Engineer: The target is a cobalamin binding protein from Armatimonadota: MYTYDMMEEMSECTVLSCPAQFSRLSAEAKLFQSLSDATRLAILKALVVRPLRVVDLCALTGRAQPNVSAHLACLRDSGLVIGKPKGRETYYAIAEPEMIAALKATERVVSKVGHRICGCPLLPLLEQ
The starting nanobody, numbered sequentially like the target, is: EVQLVESGGGLVQAGGSLRLSCVASGITISDNTMAWYRQPPGNERDWVATIYDEDAYYADSVKGRFTVSRDNAKNTLYLQMNSLEPEDTATYYCWDQWNDIWGQGTLVTVSS

Here is the predicted structure of the unmutated complex.
């Protein structure tokens, strides 16, 4: 049960009033949740290499354009990807450089303990 | 002012080698994503290679023949091109992805 101080902090949780620690943890959790989709993760990893169009991402992921476009919209709305017009096409790129470092670090962790992660009965299977 | 200046292009026979350089000023390339692109005569620019931190990525057409690297002390990006083929003939450009800045290019001509 939260005290009056926590209730006051919750009433400030609109734009400027959430406790920084509480708000940051929620944002971090949502970030990892957004990365748990296999197609979105594949899109991000492809964009580590170079900016790409939707058609390129469809070819690389093997997914249909409406599906890839929906994931790109999600990533763009989250601030993780930016679309840059180039002629009649839009090229997508990673918007935050630190996201590249995070993806690389994740790959290193998986290289060490991936078998244990995949074999864990308490972690749900990815649906994609 | 941010500038990227490529050098090292020239005429080379098929099977030969060249090393291109891209000297950066006004930015530090060490934590940036840097790339090489090339524009064959009459064609669009094509991606060649990307480097970020210690990781390098290559277009299929150049894998095993080209190596991208950098010297952070000299703030310089390199492209080592081996086993050159006439289809490698192009103007080569260095690109700073984060600032969206291109060099002016250096011409490589590979003769048969």
């Amino acid at each position: 049960m939260y005290t009056y101080d926590m209730m006051e902090e919750m009433s400030e949780c609109t734009v400027l009033s959430c406790p920084a620690q509480f708000s940051r943890l929620s944002a971090e959790a949502k970030l990892f949740q957004s990365l748990s989709d296999a197609t979105r993760l594949a899109i991000l990893k492809a964009l580590v290499v170079r900016p790409l169009r939707v058609v390129d991402l469809c070819a690389l992921t093997g997914r249909a354009q409406p599906n890839v476009s929906a994931h790109l919209a999600c990533l763009r709305d989250s601030g993780l990807v930016i679309g840059k017009p180039k002629g009649r096409e839009t090229y997508y790129a990673i918007a935050e450089p630190e996201m590249i470092a995070a993806l690389k670090a994740t790959e290193r962790v998986v290289s060490k303990v991936g078998h244990r992660i995949c074999g864990c009965p308490l972690l749900p299977l990815l649906e994609q | 002012e941010v500038q990227l200046v490529e050098s090292g292009g020239g005429l080379v026979q098929a099977g030969g080698s060249l090393r291109l350089s891209c000297v950066a000023s006004g930015i530090t390339i060490s934590d940036n994503t840097m790339a090489w692109y090339r524009q064959p005569p009459g064609n669009e620019r094509d991606w060649v290679a990307t480097i970020y931190d210690e990781d390098a990525y290559y277009a299929d057409s150049v894998k095993g023949r080209f190596t991208v690297s950098r010297d952070n002390a000299k703030n310089t990006l390199y492209l080592q091109m081996n086993s050159l083929e006439p289809e490698d003939t192009a103007t080569y450009y260095c690109w700073d992805q984060w600032n969206d800045i291109w060099g002016q290019g250096t011409l490589v001509t590979v003769s048969s």

Analyst: All structures and binding changes here are computed predictions, not measurements.

Engineer: If we make T33->V/Y52->S, do we lose affinity? Binder Y52 in CDR2 rests on target I100, which T33 in CDR1 only grazes.

Analyst: Yes, predicted affinity falls, and no reliable pose emerges. Serine may leave the greasy I100 uncovered, though either change could be responsible.

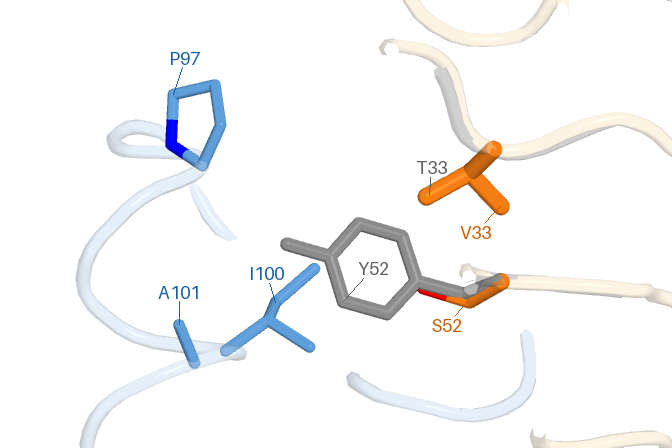
Y52->S/T33->V near target P97, I100 and A101, with old side chains gray, new ones orange and target residues blue. Each close-up shows one of several predicted models, with close polar atoms joined by dashes; the text follows the consensus of the predictions, so the two can differ.

Engineer: How would T33->I/Q97->L change engagement? Binder T33 skims target I100, and Q97 in CDR3 has no lasting contact.

Analyst: It weakens predicted engagement sharply. Both side chains become hydrophobic, but the old contacts don't explain the loss.

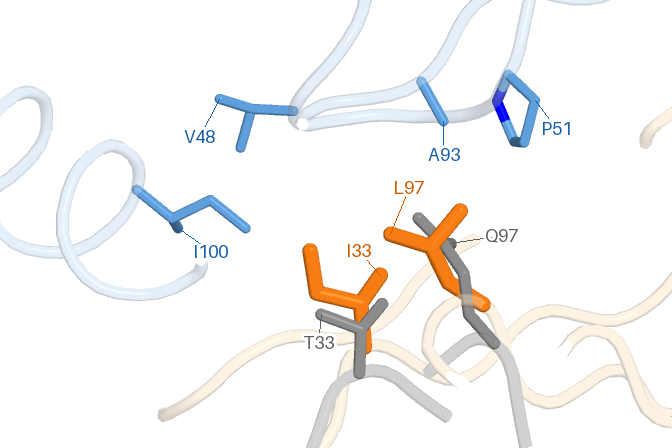
Q97->L/T33->I near target V48, P51, A93 and I100.

Engineer: Should I expect Y52->W/W98->S to boost binding? Both binder residues lie against target I100, and W98 in CDR3 also covers target P97.

Analyst: Yes, a boost is predicted, and this becomes the template. W52 spreads over target V48, I100, L103, K104 and E107 and hydrogen-bonds to I100's backbone, while S98 hardly touches the target. Binder D53 gains contact with K104 and a salt bridge to R108, and Q97 bonds to target L47's backbone, though binder Y57 loses its hydrogen bond to K104. Shifting bulk from CDR3 to CDR2 may seat the binder better.

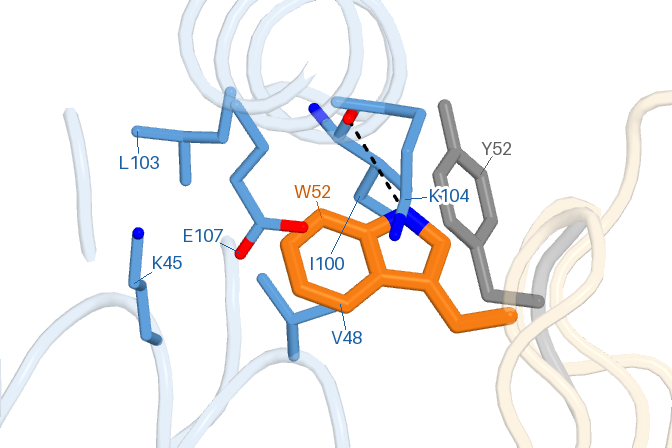
Y52->W among target V48, I100, L103, K104 and E107.

Engineer: Would ordering T28->D/Q97->Y give me a better binder? Our T28 in CDR1 has no stable contact, and Q97 bonds to target L47's backbone.

Analyst: No, a much worse one is predicted. Without a dependable pose, I can't separate the new charge from the new ring.

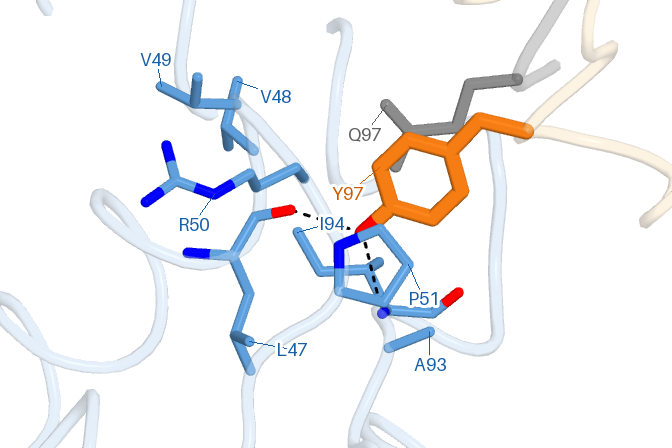
Q97->Y near target L47 to P51, A93 and I94.

Engineer: Is W52->L/Y57->L likely to hurt? Binder W52 covers target V48 and the I100 to E107 helix face, while Y57 in CDR2 leans on target V49.

Analyst: Yes, the prediction is that it hurts badly. Losing both rings at once may remove too much packing.

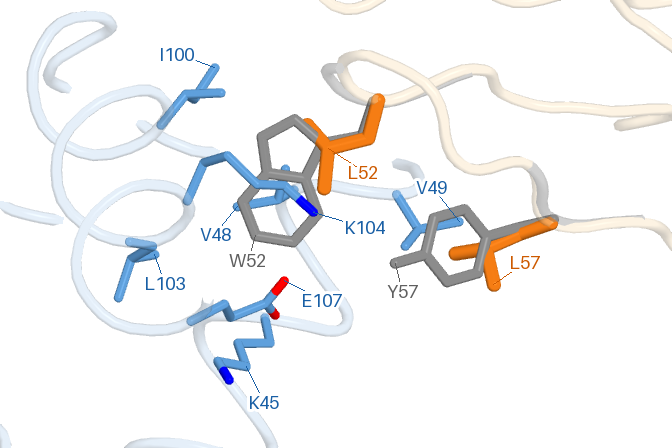
W52->L/Y57->L near target V48, V49, I100 and K104.

Engineer: Does D53->G/Q97->F improve binding, or is it a liability? Binder D53 in CDR2 touches target K104 and pairs with R108, and Q97 bonds to target L47.

Analyst: It's a large predicted liability. Glycine may loosen the loop, and phenylalanine's side chain cannot make glutamine's hydrogen bonds.

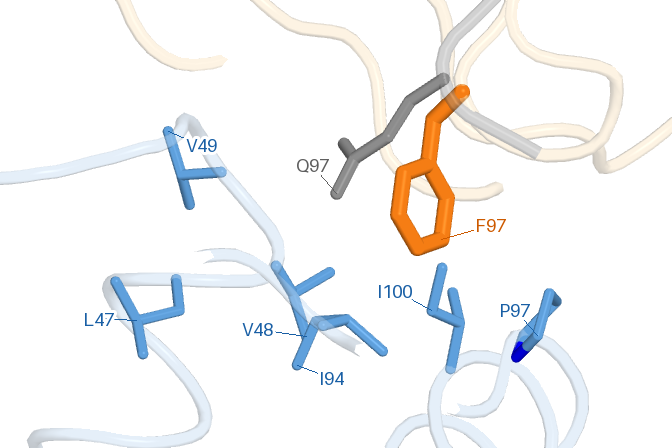
Q97->F near target L47, V48, V49 and I94.

Engineer: If we make D53->Q/Q97->M, replacing those same partners of target R108 and L47, do we lose affinity?

Analyst: Yes, modelled affinity drops steeply. The pose is uncertain, but giving up a salt bridge and a polar side chain together may be costly.

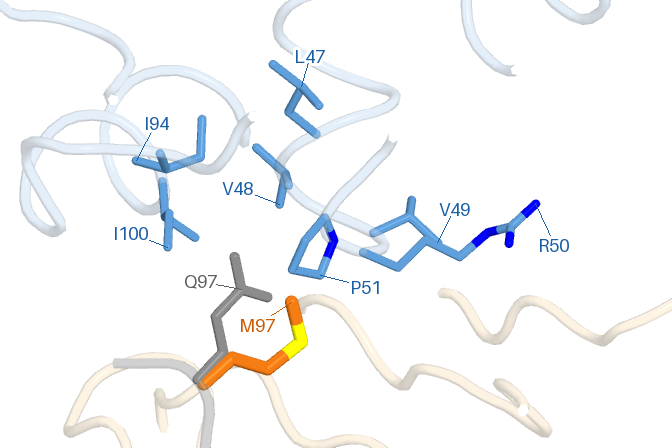
Q97->M near target L47 to P51 and I94.

Engineer: How would S98->A/D100->Q in CDR3 change engagement? Binder S98 brushes target P97 and I100, and binder D100 brushes target K84.

Analyst: It greatly weakens computed engagement. Such faint contacts explain little, although the acid's attraction to the lysine may matter.

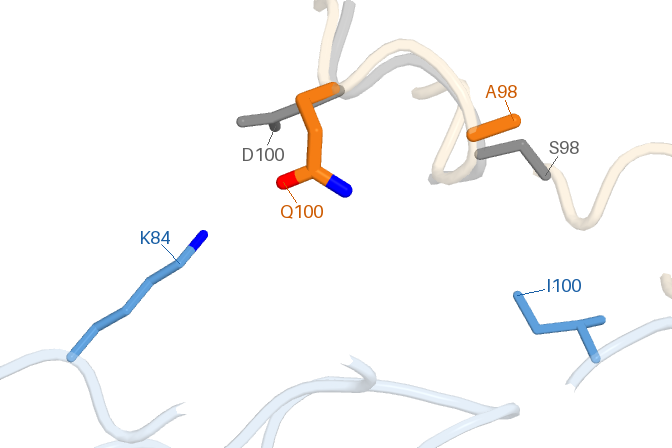
D100->Q/S98->A near target K84 and I100.

Engineer: Should I expect a boost from Q97->F/S98->N? Binder Q97 bonds to target L47, and S98 lightly meets target P97 and I100.

Analyst: No, expect a steep decline. Both variants with F97 lose a credible pose, hinting that a purely hydrophobic ring suits the site poorly.

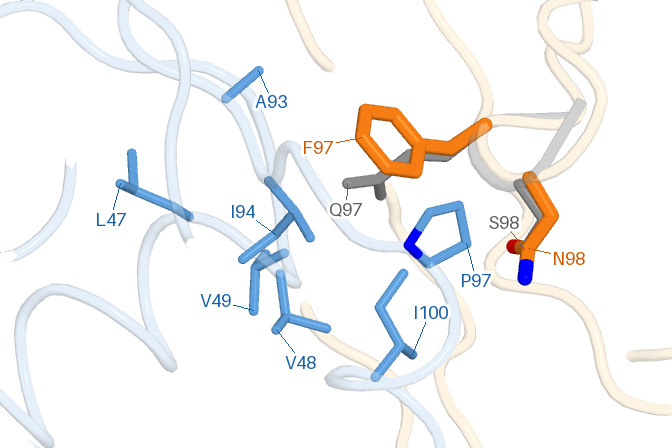
Q97->F/S98->N near target L47, I94, P97 and I100.

Engineer: Would Y57->F/Q97->N give me a better binder? Our Y57 sits on target V49, and Q97 reaches target L47's backbone.

Analyst: No, it's predicted to be far worse. These changes are conservative, but asparagine may be too short to reach, or the lost hydroxyl may matter.

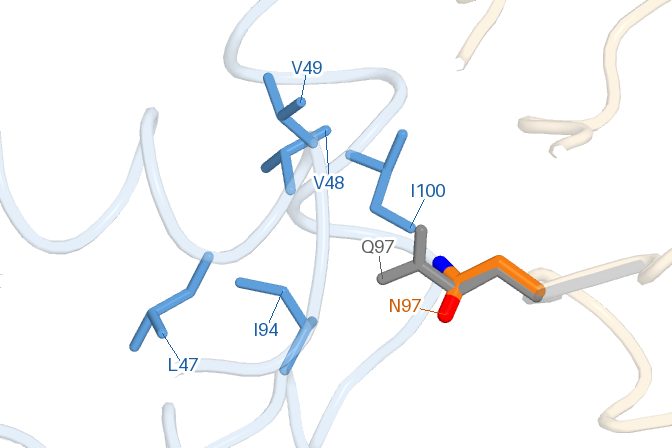
Q97->N near target L47, V48, V49 and I94.

Engineer: Is D53->S/Q97->Y likely to hurt? Binder D53 meets target K104 and R108, and Q97 bonds to target L47.

Analyst: No, it's predicted to help, and becomes the template. Y97 hydrogen-bonds to the backbones of target L47 and I94 and nestles against L47 through R50, A93 and I94. S53 still touches K104 and hydrogen-bonds to R108, while binder E54 takes over the salt bridge. Tyrosine plausibly suits a greasy site edged with polar backbone. It fares badly alongside T28->D, however, so its partner change matters.

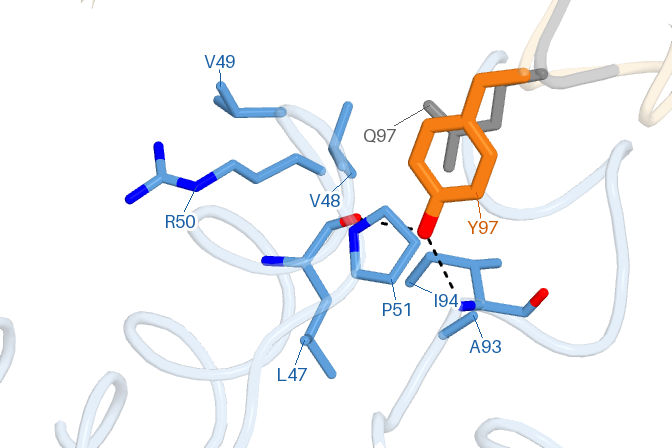
Q97->Y among target L47 to P51, A93 and I94.

Engineer: Does Y57->F/Y97->F improve binding, or is it a liability? Binder Y57 lies on target V49, and Y97 bonds to target L47 and I94.

Analyst: It's a major predicted liability. Only two hydroxyls disappear, which suggests that at least one is important.

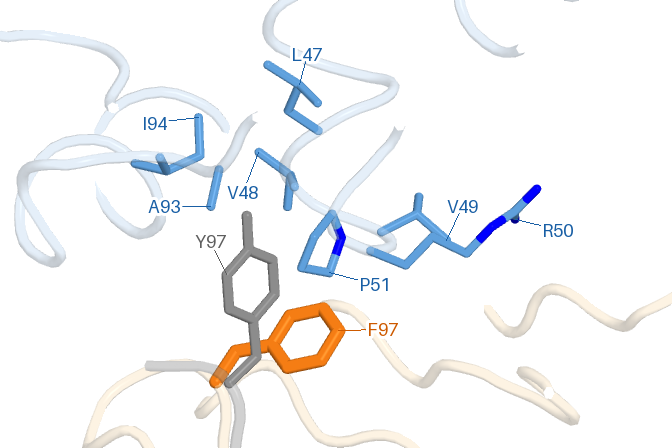
Y97->F near target L47 to P51, A93 and I94.

Engineer: If we make D55->E/Y97->H, do we lose affinity? Binder D55 in CDR2 pairs with target K104, close to the like-charged E107, and Y97 fills the L47 and I94 site.

Analyst: Yes, predicted affinity falls heavily. Histidine may not span that site, and a longer acid could meet more repulsion from E107.

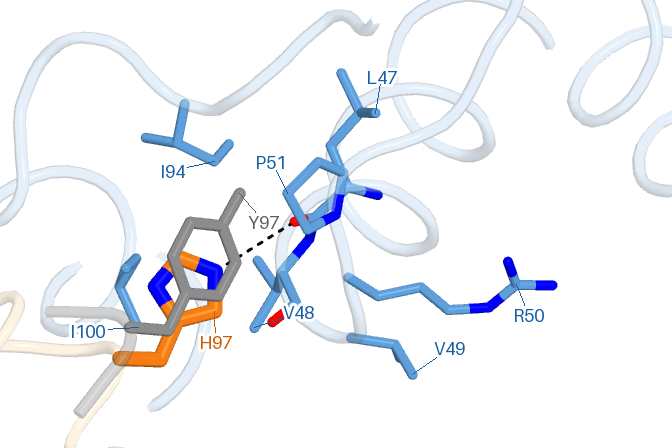
Y97->H near target L47 to P51 and I94.

Engineer: How would D55->Q/Y57->M change engagement? Binder D55 forms a salt bridge with target K104, and Y57 covers target V49.

Analyst: It weakens modelled engagement greatly. No convincing pose remains, perhaps because the charge pair and the flat ring go together.

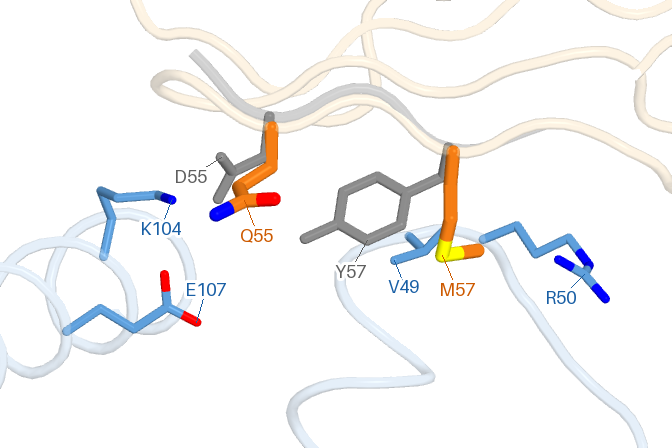
D55->Q/Y57->M near target V49, R50, K104 and E107.

Engineer: Should I expect W52->V/N99->R to boost binding? Binder W52 contacts target V48, I100, L103, K104 and E107, while N99 in CDR3 has no consistent partner.

Analyst: Yes, a boost is predicted, making this the template. V52 touches only target V48 and K104, and R99 has no steady contact. Binder D55 now packs against K104, Y57 regains its hydrogen bond there, and S98 settles on target P97. Binder S53 and E54 let go of R108, and S53 leaves K104. Valine may let its neighbors close around the lysine, but arginine could also contribute indirectly.

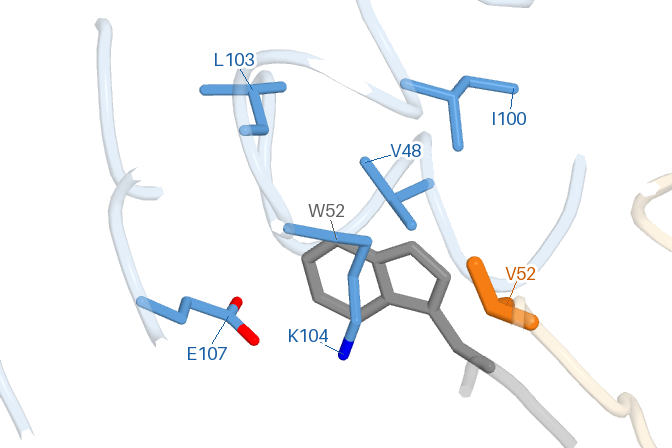
W52->V near target V48, I100, L103, K104 and E107.

Engineer: Would Y97->I/S98->T give me a better binder? Our Y97 bonds to target L47 and I94 and touches R50, P51 and A93, while S98 rests on target P97.

Analyst: No, a far worse one is expected. Isoleucine lacks both ring and hydroxyl, and two adjacent beta-branched residues may strain the loop.

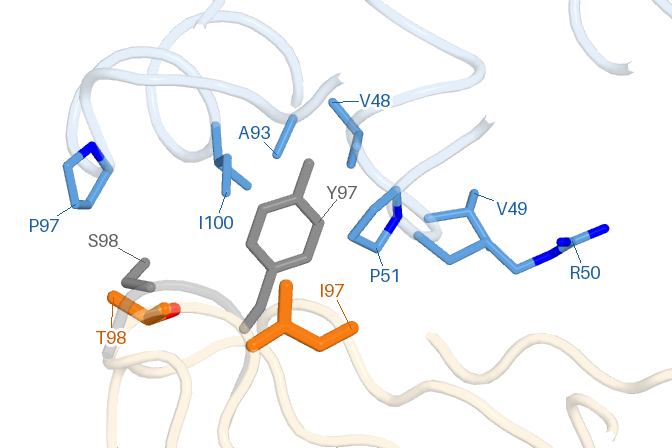
Y97->I/S98->T near target V48 to P51, A93 and P97.

Engineer: Is V52->S/W95->F likely to hurt? Binder V52 touches target V48 and K104, and W95 in CDR3 lies against target P51.

Analyst: Yes, it's predicted to hurt severely. Both changes remove hydrophobic surface, which may leave V48 and P51 poorly covered.

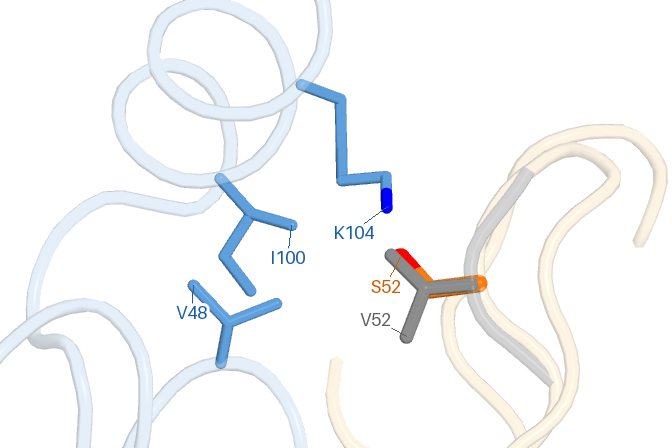
V52->S near target V48, I100 and K104.

Engineer: Which design is best overall?

Analyst: The one carrying Y52->V/D53->S/Q97->Y/W98->S/N99->R. It is predicted to bind far better than the start, with moderate confidence in its interface: EVQLVESGGGLVQAGGSLRLSCVASGITISDNTMAWYRQPPGNERDWVATIVSEDAYYADSVKGRFTVSRDNAKNTLYLQMNSLEPEDTATYYCWDYSRDIWGQGTLVTVSS

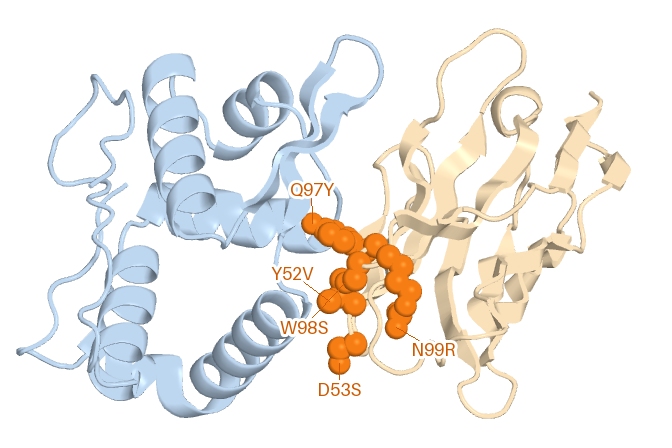
The final complex, with the target pale blue, the binder pale orange and the changed side chains as orange spheres.

Engineer: What does this target want from a binder?

Analyst: The predictions favor covering target L47 to P51 with aromatic side chains while holding target K104 with polar ones. Binder Y97 supplies packing and backbone hydrogen bonds at target L47 and I94. Binder W47 in the framework covers V49 and R50, W95 covers P51, and T50 in CDR2 bonds to V49's backbone. Target K104 takes a salt bridge from binder D55 and a hydrogen bond from Y57, whose ring lies on V49.

Elsewhere on the binder, they favor a hydrophobic residue at 52, where compact valine suffices, a small serine at 98 against target P97, and aspartate at 100, which ends up paired with target K84. Contact with target R108 appears dispensable.

They disfavor serine at 52, replacing either tyrosine at 57 or 97, and altering D55. Every variant changes two residues, so these preferences remain inferences from pairs.